# Minibinder variants against Nitrosomonas SixA

The target was the phosphohistidine phosphatase SixA from Nitrosomonas.

Target sequence: MSHLLYLLRHAKSDWKREVATDFERPLSKRGLSNAPKMAAWLAKQANMPVTIISSPALRAYQTASIFAHALDIPTQDIHFDNRIYDASLDILLAVIKALPEQEKSVLLIGHNPGLDFLLQALCRQQTKPRADGKLMTTCAVAKIAVESRWQDIAKKHCMLYSLSRPREVL

Starting binder sequence: MEEAVRIAKRKILEHKGVNIKDPASLYISTPDYNFVVFKHKADGMTFVVWIDKADTNNVEIIIVKSR

A model of the two together, with the target as the first chain:
């Protein structure tokens, strides 16, 4: 049973402008610059994602649209799940456990700190934060091997293949 | 959207010498920018354009290889 879980933290959001709600905060210019480059980089990797599940928050939606485009996934095929917005670890695990078993390579687009907690909880390897304490920076991609069915995913039973950050791979 | 796409194609022609005939494949609008993407089938390249809403002559163009 070989499943691939890709974790993507949405690209950098815009903090310069007043927004009606945080849910509606869009990507910044820097986020709009980094996301297409990271997406093109991901599209060149072996066993790239073929299914996207994302938070519906505007910054995640915009990130998902850019990645879907680069991966040749139709925008209408992006799966949005409200639970991913500001999700706890347990909620993210529930989302993953509910994935259809035929979906072999899935990109989950979400938010911190939930994604950092999820990465640390799933992977047998010790993860190394950057000097600034961050693990999943904006637009970072973690590639995780899930050696089980999605519904049987278990803490410390996954392998981290790579954690790729924009500053490191672009 | 239609105006942003027209401007994006014009700026690609002016700055890169490429006449994009393809329709826009992605469009994103933020308060400050229009973001337009074309998959240019003729050369297998993807053109990504930001257009400053406050000054449509202030643009940035990125070219990446299409999948």
């Amino acid at each position: 049973m070989s499943h691939l879980l890709y974790l993507l933290r949405h690209a950098k959001s815009d903090w310069k402008r007043e927004v009606a709600t945080d849910f509606e905060r869009p990507l910044s210019k820097r986020g709009l610059s980094n996301a297409p480059k990271m997406a093109a980089w991901l599209a060149k990797q072996a066993n790239m994602p073929v299914t996207i599940i994302s938070s519906p928050a505007l910054r995640a939606y915009q990130t998902a649209s850019i990645f879907a485009h680069a991966l040749d996934i139709p925008t209408q095929d992006i799966h949005f799940d409200n639970r991913i917005y500001d999700a706890s670890l347990d909620i993210l695990l529930a989302v993953i456990k509910a994935l259809p078993e035929q979906e072999k390579s899935v990109l989950l687009i979400g938010h911190n700190p939930g994604l950092d907690f999820l990465l640390q909880a799933l992977c047998r390897q010790q993860t190394k934060p950057r000097a600034d304490g961050k693990l999943m920076t904006t637009c970072a991609v973690a590639k995780i091997a899930v050696e089980s069915r999605w519904q049987d995913i278990a803490k410390k039973h996954c392998m981290l293949y790579s954690l790729s950050r924009p500053r490191e791979v672009l | 959207m239609e105006e942003a796409v027209r401007i994006a194609k014009r700026k690609i022609l002016e700055h890169k010498g490429v006449n994009i005939k393809d329709p826009a494949s992605l469009y994103i609008s933020t308060p400050d920018y229009n973001f337009v993407v074309f998959k240019h089938k003729a050369d297998g390249m993807t053109f990504v354009v930001w257009i400053d809403k406050a000054d449509t002559n202030n643009v940035e163009i990125i070219i990446v290889k299409s999948r």

All structures and binding changes described here were predicted by computation, and none was measured.

## Contacts with target Lys29 and Arg17

Under E60Q, predicted affinity for the target went down. Binder Glu60, on strand 4, had formed a salt bridge with target Lys29, and the glutamine candidate could not be placed reliably on the target. Glutamine is similar in size but uncharged, which suggested that the charge pair mattered in this background. The starting design remained the template, the best design so far and the basis for the next candidate.

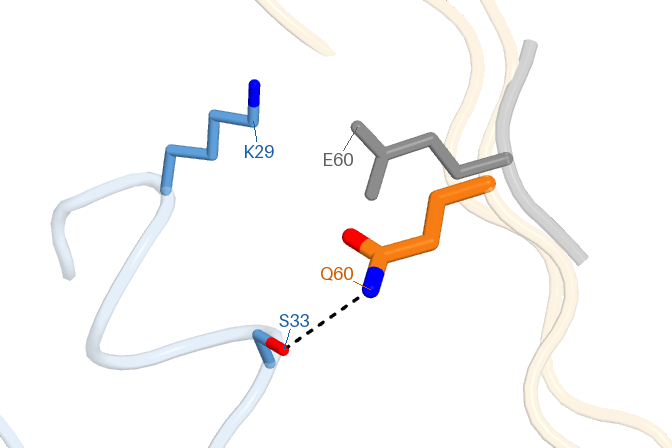
E60Q beside target Lys29 and Ser33, with the old side chain in gray, the new one in orange and target residues in blue. Each close-up shows one of several predicted models, with close polar atoms joined by dashes; the description keeps to bonds found in a majority of the models.

P31E was flagged as making little difference to predicted affinity. Binder Pro31, in a loop, rested against target Arg17. Glutamate kept that contact and added a salt bridge to the same arginine. The new charge pair may have only offset the cost of giving up proline's rigidity, and the mutation was not kept.

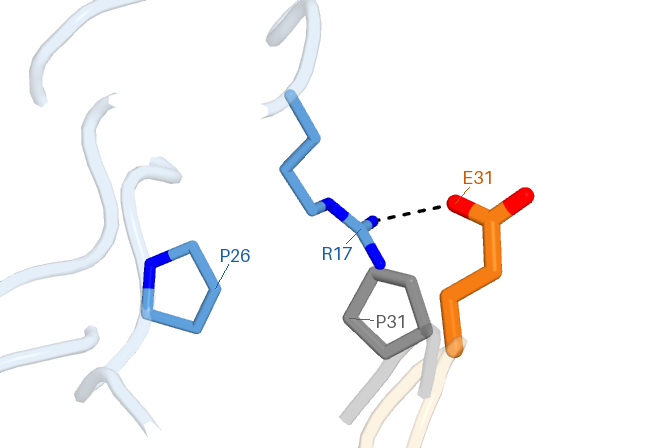
P31E with target Arg17 and Pro26.

For the binder carrying Y33Q, the modelled association was strongly disfavored relative to the template. Binder Tyr33, on strand 2, had lain against target Lys29, while glutamine left the binding mode uncertain. An aromatic ring offers a broad face to the hydrocarbon stem of a lysine, and a flexible amide probably could not replace it. Tyrosine stayed.

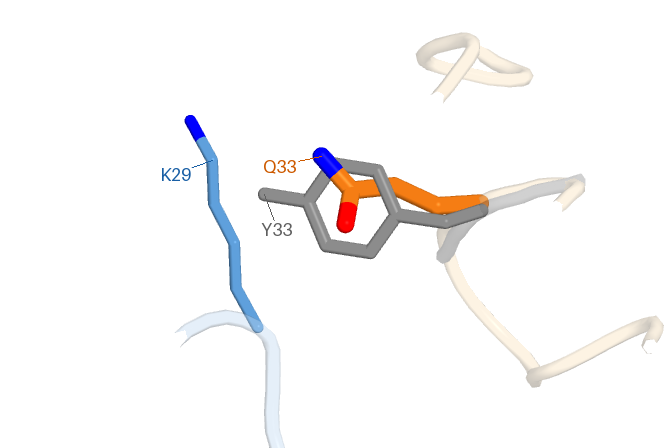
Y33Q laid onto the template's pose, with target Lys29.

## The binder's C-terminal residue

From what the model said, R67W likely diminished binding. Binder Arg67, at the end of the chain, had touched target Ala43, Met48 and Leu71 and formed a salt bridge with target Asp72. No dependable arrangement emerged for the tryptophan candidate. Its rigid ring could supply nonpolar surface but no positive charge, a plausible reason for the loss. The template was unchanged.

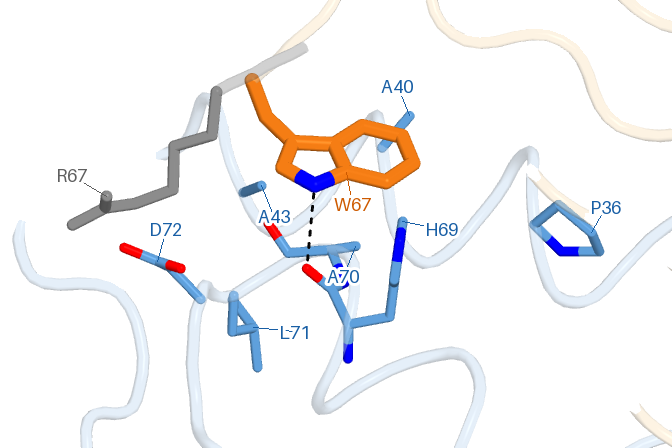
R67W among target residues including Ala43, Leu71 and Asp72.

## The strands facing the target helices

Under V37F, computed affinity went up sharply. Binder Val37, on strand 2, had reached only target His69, whereas phenylalanine reached target Pro36 and Ile66 as well. Nearby, binder Ile28 gained contact with target Leu32 and binder Val64 with target Lys37, while binder Phe35 lost target Ile66. The ring appeared to fill a space between the target's helices that valine was too short to span. This candidate became the template.

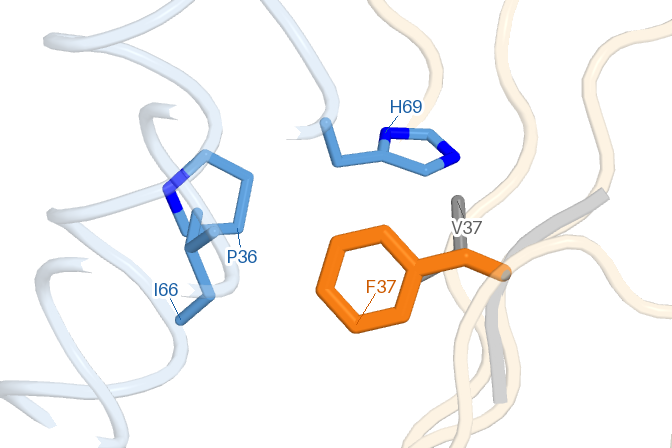
V37F with target Pro36, Ile66 and His69.

V64F was flagged for a large predicted loss of affinity. Binder Val64, on strand 4, sat against target Lys37 and Ala40. Phenylalanine kept the alanine contact but traded the lysine for target Pro36. Binder Val48 also lost target Pro36, and binder Arg67 lost target Leu71. The added bulk seemed to displace neighbors that already fitted, so valine was retained.

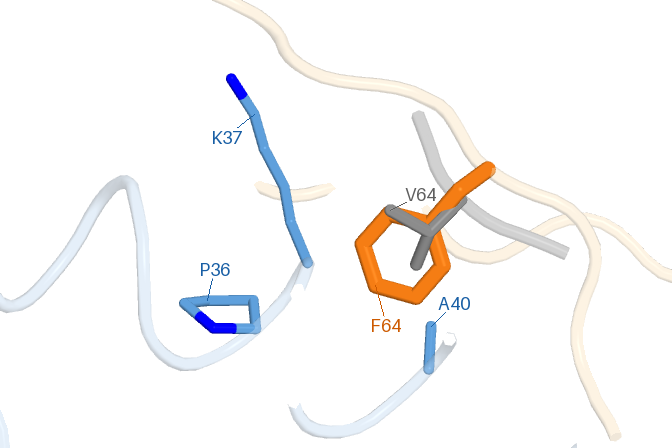
V64F with target Pro36, Lys37 and Ala40.

For the binder carrying W50I, the predicted association was favored over that of the template. On strand 3, binder Trp50 had leaned on target Lys29, while isoleucine settled against target Leu32 and Ser33. Binder Phe35 regained target Ile66, and binder Ile28 lost target Leu32. Binder Glu60 exchanged its salt bridge with target Lys29 for a hydrogen bond to target Ser33. The compact, branched side chain may have suited this helix better, although the surrounding shifts could also have contributed. W50I was carried forward with V37F.

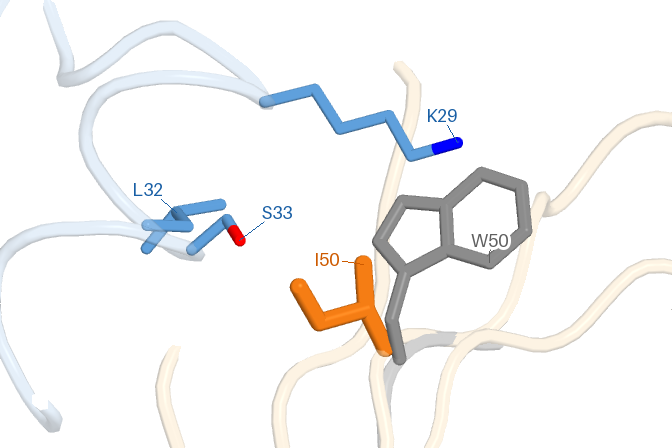
W50I with target Lys29, Leu32 and Ser33.

## The rim of the interface and the binder's tail

According to the model, S29A likely had no effect on binding. Binder Ser29, on strand 1, only grazed target Gln62, and alanine did the same. The hydroxyl apparently did little at the interface, and the template kept serine.

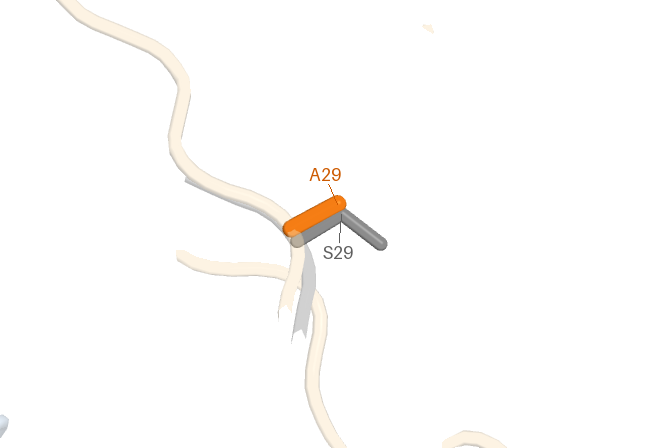
S29A, with no target residue near enough to be drawn.

Under K65P, expected affinity held steady. Binder Lys65, on strand 4, made only glancing contact with target Ala40 and Lys44, as did proline. Proline often disrupts a strand, but it may have been tolerated this close to the end of the chain. The mutation was not adopted.

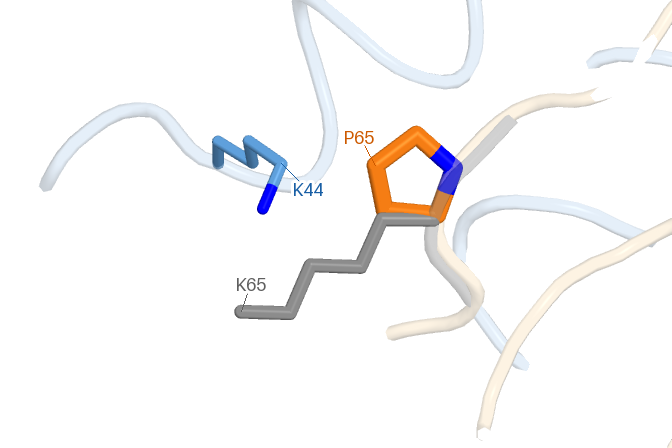
K65P with target Lys44.

R67Y was flagged for a predicted loss of affinity. In this template, binder Arg67 lay against target Ala43, Met48, Leu71 and Asp72, with a salt bridge to the last. Tyrosine held no consistent contact with the target. Together with the tryptophan result, this suggested that the site preferred a long, flexible, positive side chain to an aromatic one. Arginine stayed.

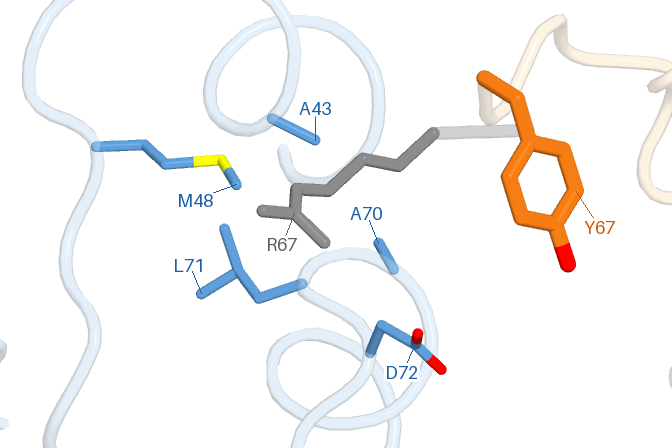
R67Y with target Ala43, Met48, Ala70, Leu71 and Asp72.

For the binder carrying K65H, the computed association was on par with the template. Histidine rested against target Lys44, which binder Lys65 had merely brushed. A contact with a mobile lysine at the rim probably buried too little surface to matter, and the template was left as it was.

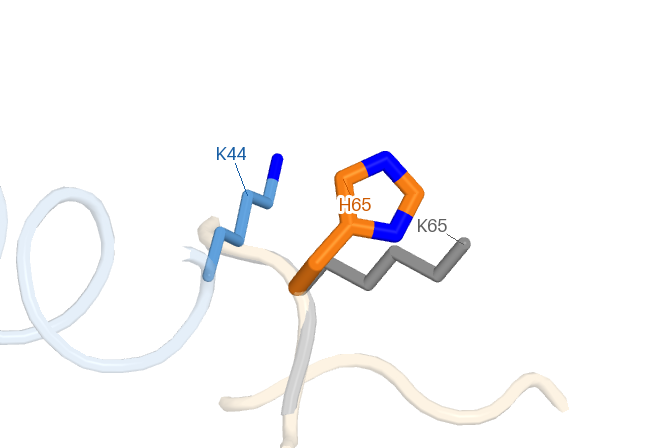
K65H with target Lys44.

The model indicated that E60T likely left binding unchanged. Binder Glu60 had been hydrogen-bonded to target Ser33, and threonine bonded to target Lys29 instead, so one polar contact seemed to stand in for another. The earlier E60Q had removed a salt bridge, but that bridge was already gone after W50I, which might explain the different outcomes. Glutamate was retained.

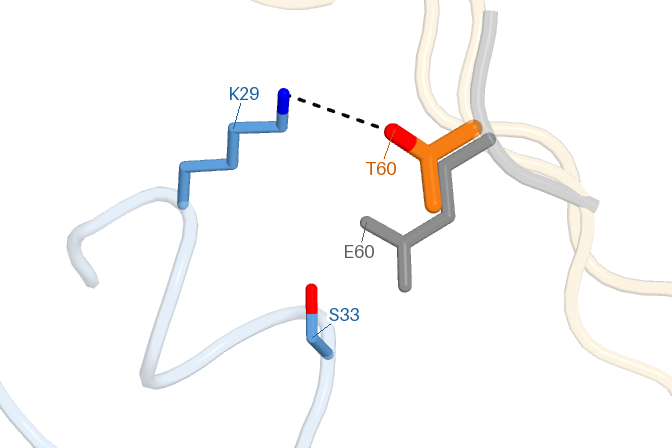
E60T with target Lys29 and Ser33.

Under A54E, modelled affinity stayed about level. Binder Ala54 lay in a loop with no lasting contact to the target, and glutamate found none either. The added charge presumably had no partner within reach, and it was not carried forward.

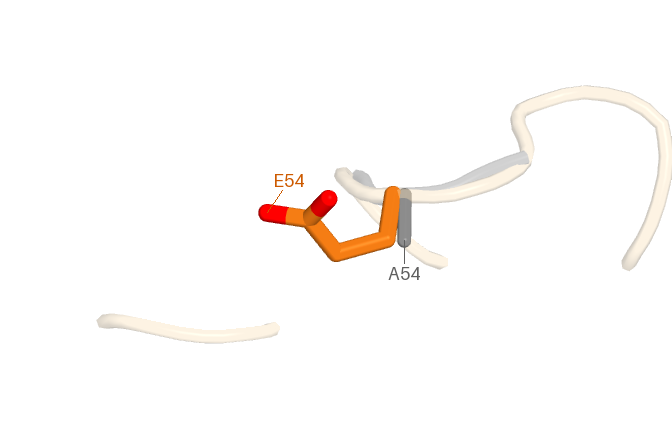
A54E, with no target residue close enough to show.

## Strand 2 and the loop before it

F35V was flagged for a predicted gain in affinity. Binder Phe35, on strand 2, had touched target Leu32, Pro36 and Ile66, and valine kept only the leucine. Binder Ser25 also stopped packing against target His69, though their hydrogen bond remained. These lost contacts did not explain the gain. One possibility was that binder Phe37 already covered target Pro36 and Ile66, making a second ring beside it crowded. This candidate became the template.

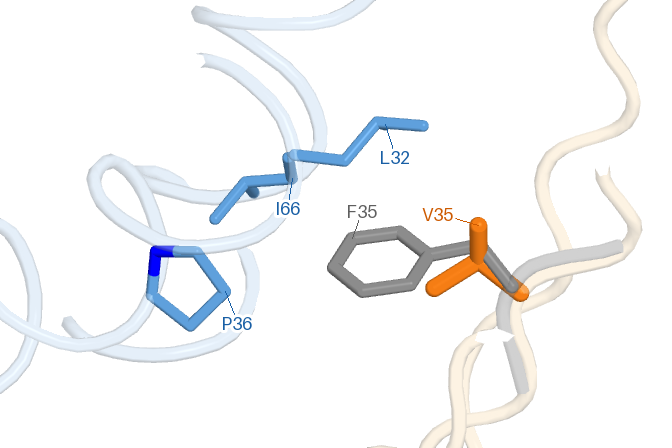
F35V with target Leu32, Pro36 and Ile66.

For the binder carrying K39N, the predicted association roughly matched that of the template. Binder Lys39, on strand 2, had packed against target His69, hydrogen-bonded to its backbone and formed a salt bridge with target Asp72. Asparagine scarcely reached the histidine, and binder Val64 lost target Lys37. The contacts alone did not account for the level result, although exposed polar pairs often contribute little because water competes for them. Lysine stayed.

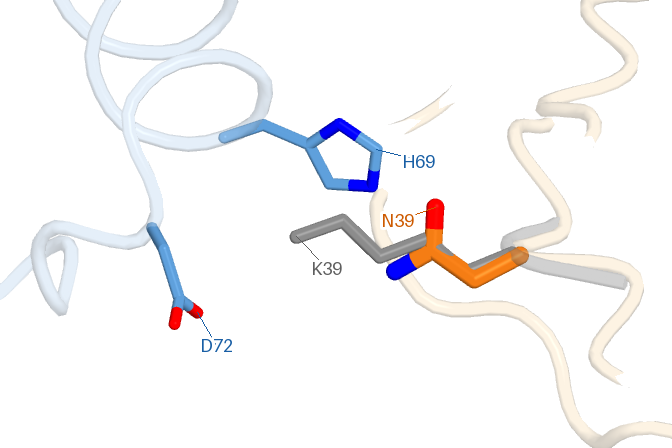
K39N with target His69 and Asp72.

From what the model said, P31I likely diminished binding severely. Binder Pro31 now lay against both Arg17 and Pro26 of the target, and the isoleucine candidate had no trustworthy placement. Glutamate had been tolerated here in an earlier template, so the loss of proline alone seemed an incomplete explanation. A β-branched side chain may have distorted the loop while offering no compensating salt bridge. Proline was kept.

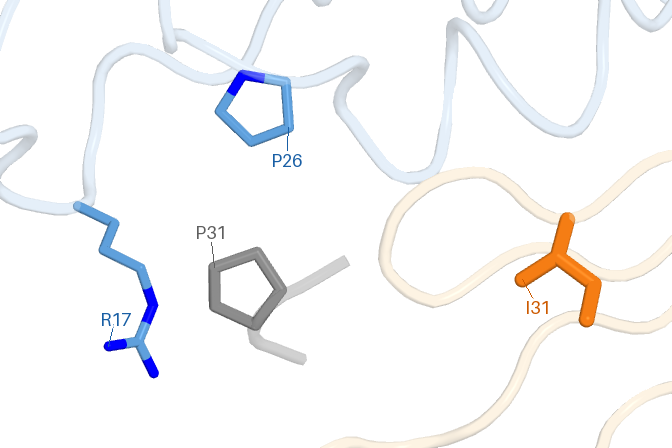
P31I laid onto the template's pose, with target Arg17 and Pro26.

## The whole interface

The best design overall carried F35V, V37F and W50I. Its predicted binding ranked far above that of the starting design, and its interface was modelled with confidence.

Final binder sequence: MEEAVRIAKRKILEHKGVNIKDPASLYISTPDYNVVFFKHKADGMTFVVIIDKADTNNVEIIIVKSR

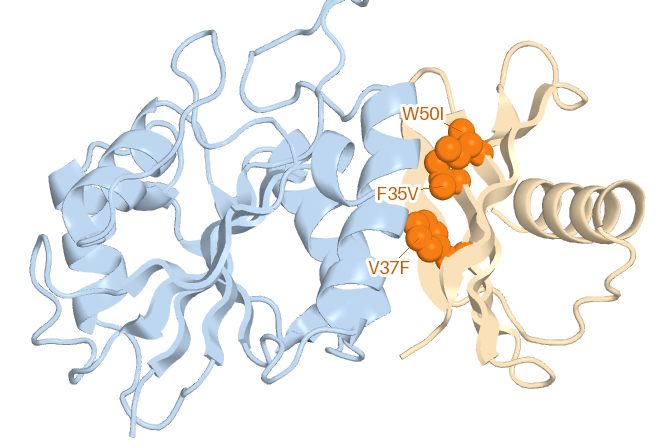
The final complex, with the target in pale blue, the binder in pale orange and the side chains that differ from the start as orange spheres.

## What the SixA surface favored

The predictions favored a nonpolar strand face with each side chain sized to its site. At binder position 37, that meant an aromatic ring spanning target Pro36, Ile66 and His69. With that ring present, branched aliphatic residues did better than aromatics at binder positions 35 and 50, against target Leu32, and at position 64, against target Lys37 and Ala40. Binder Leu26, Ile28, Val48 and Ile62 completed this face but were never varied.

Around it, the predictions favored binder Tyr33 against target Lys29, binder Pro31 beside target Arg17, and binder Arg67 reaching across a nonpolar patch to target Asp72. Binder position 60 accepted glutamate or threonine once Ile50 was present, while the mutations at positions 29, 39, 54 and 65 made little difference.

The changes to avoid on the binder, by these predictions, were aromatic rings at positions 64 and 67, isoleucine at 31, glutamine at 33, and removing the charge at 60 while it paired with target Lys29.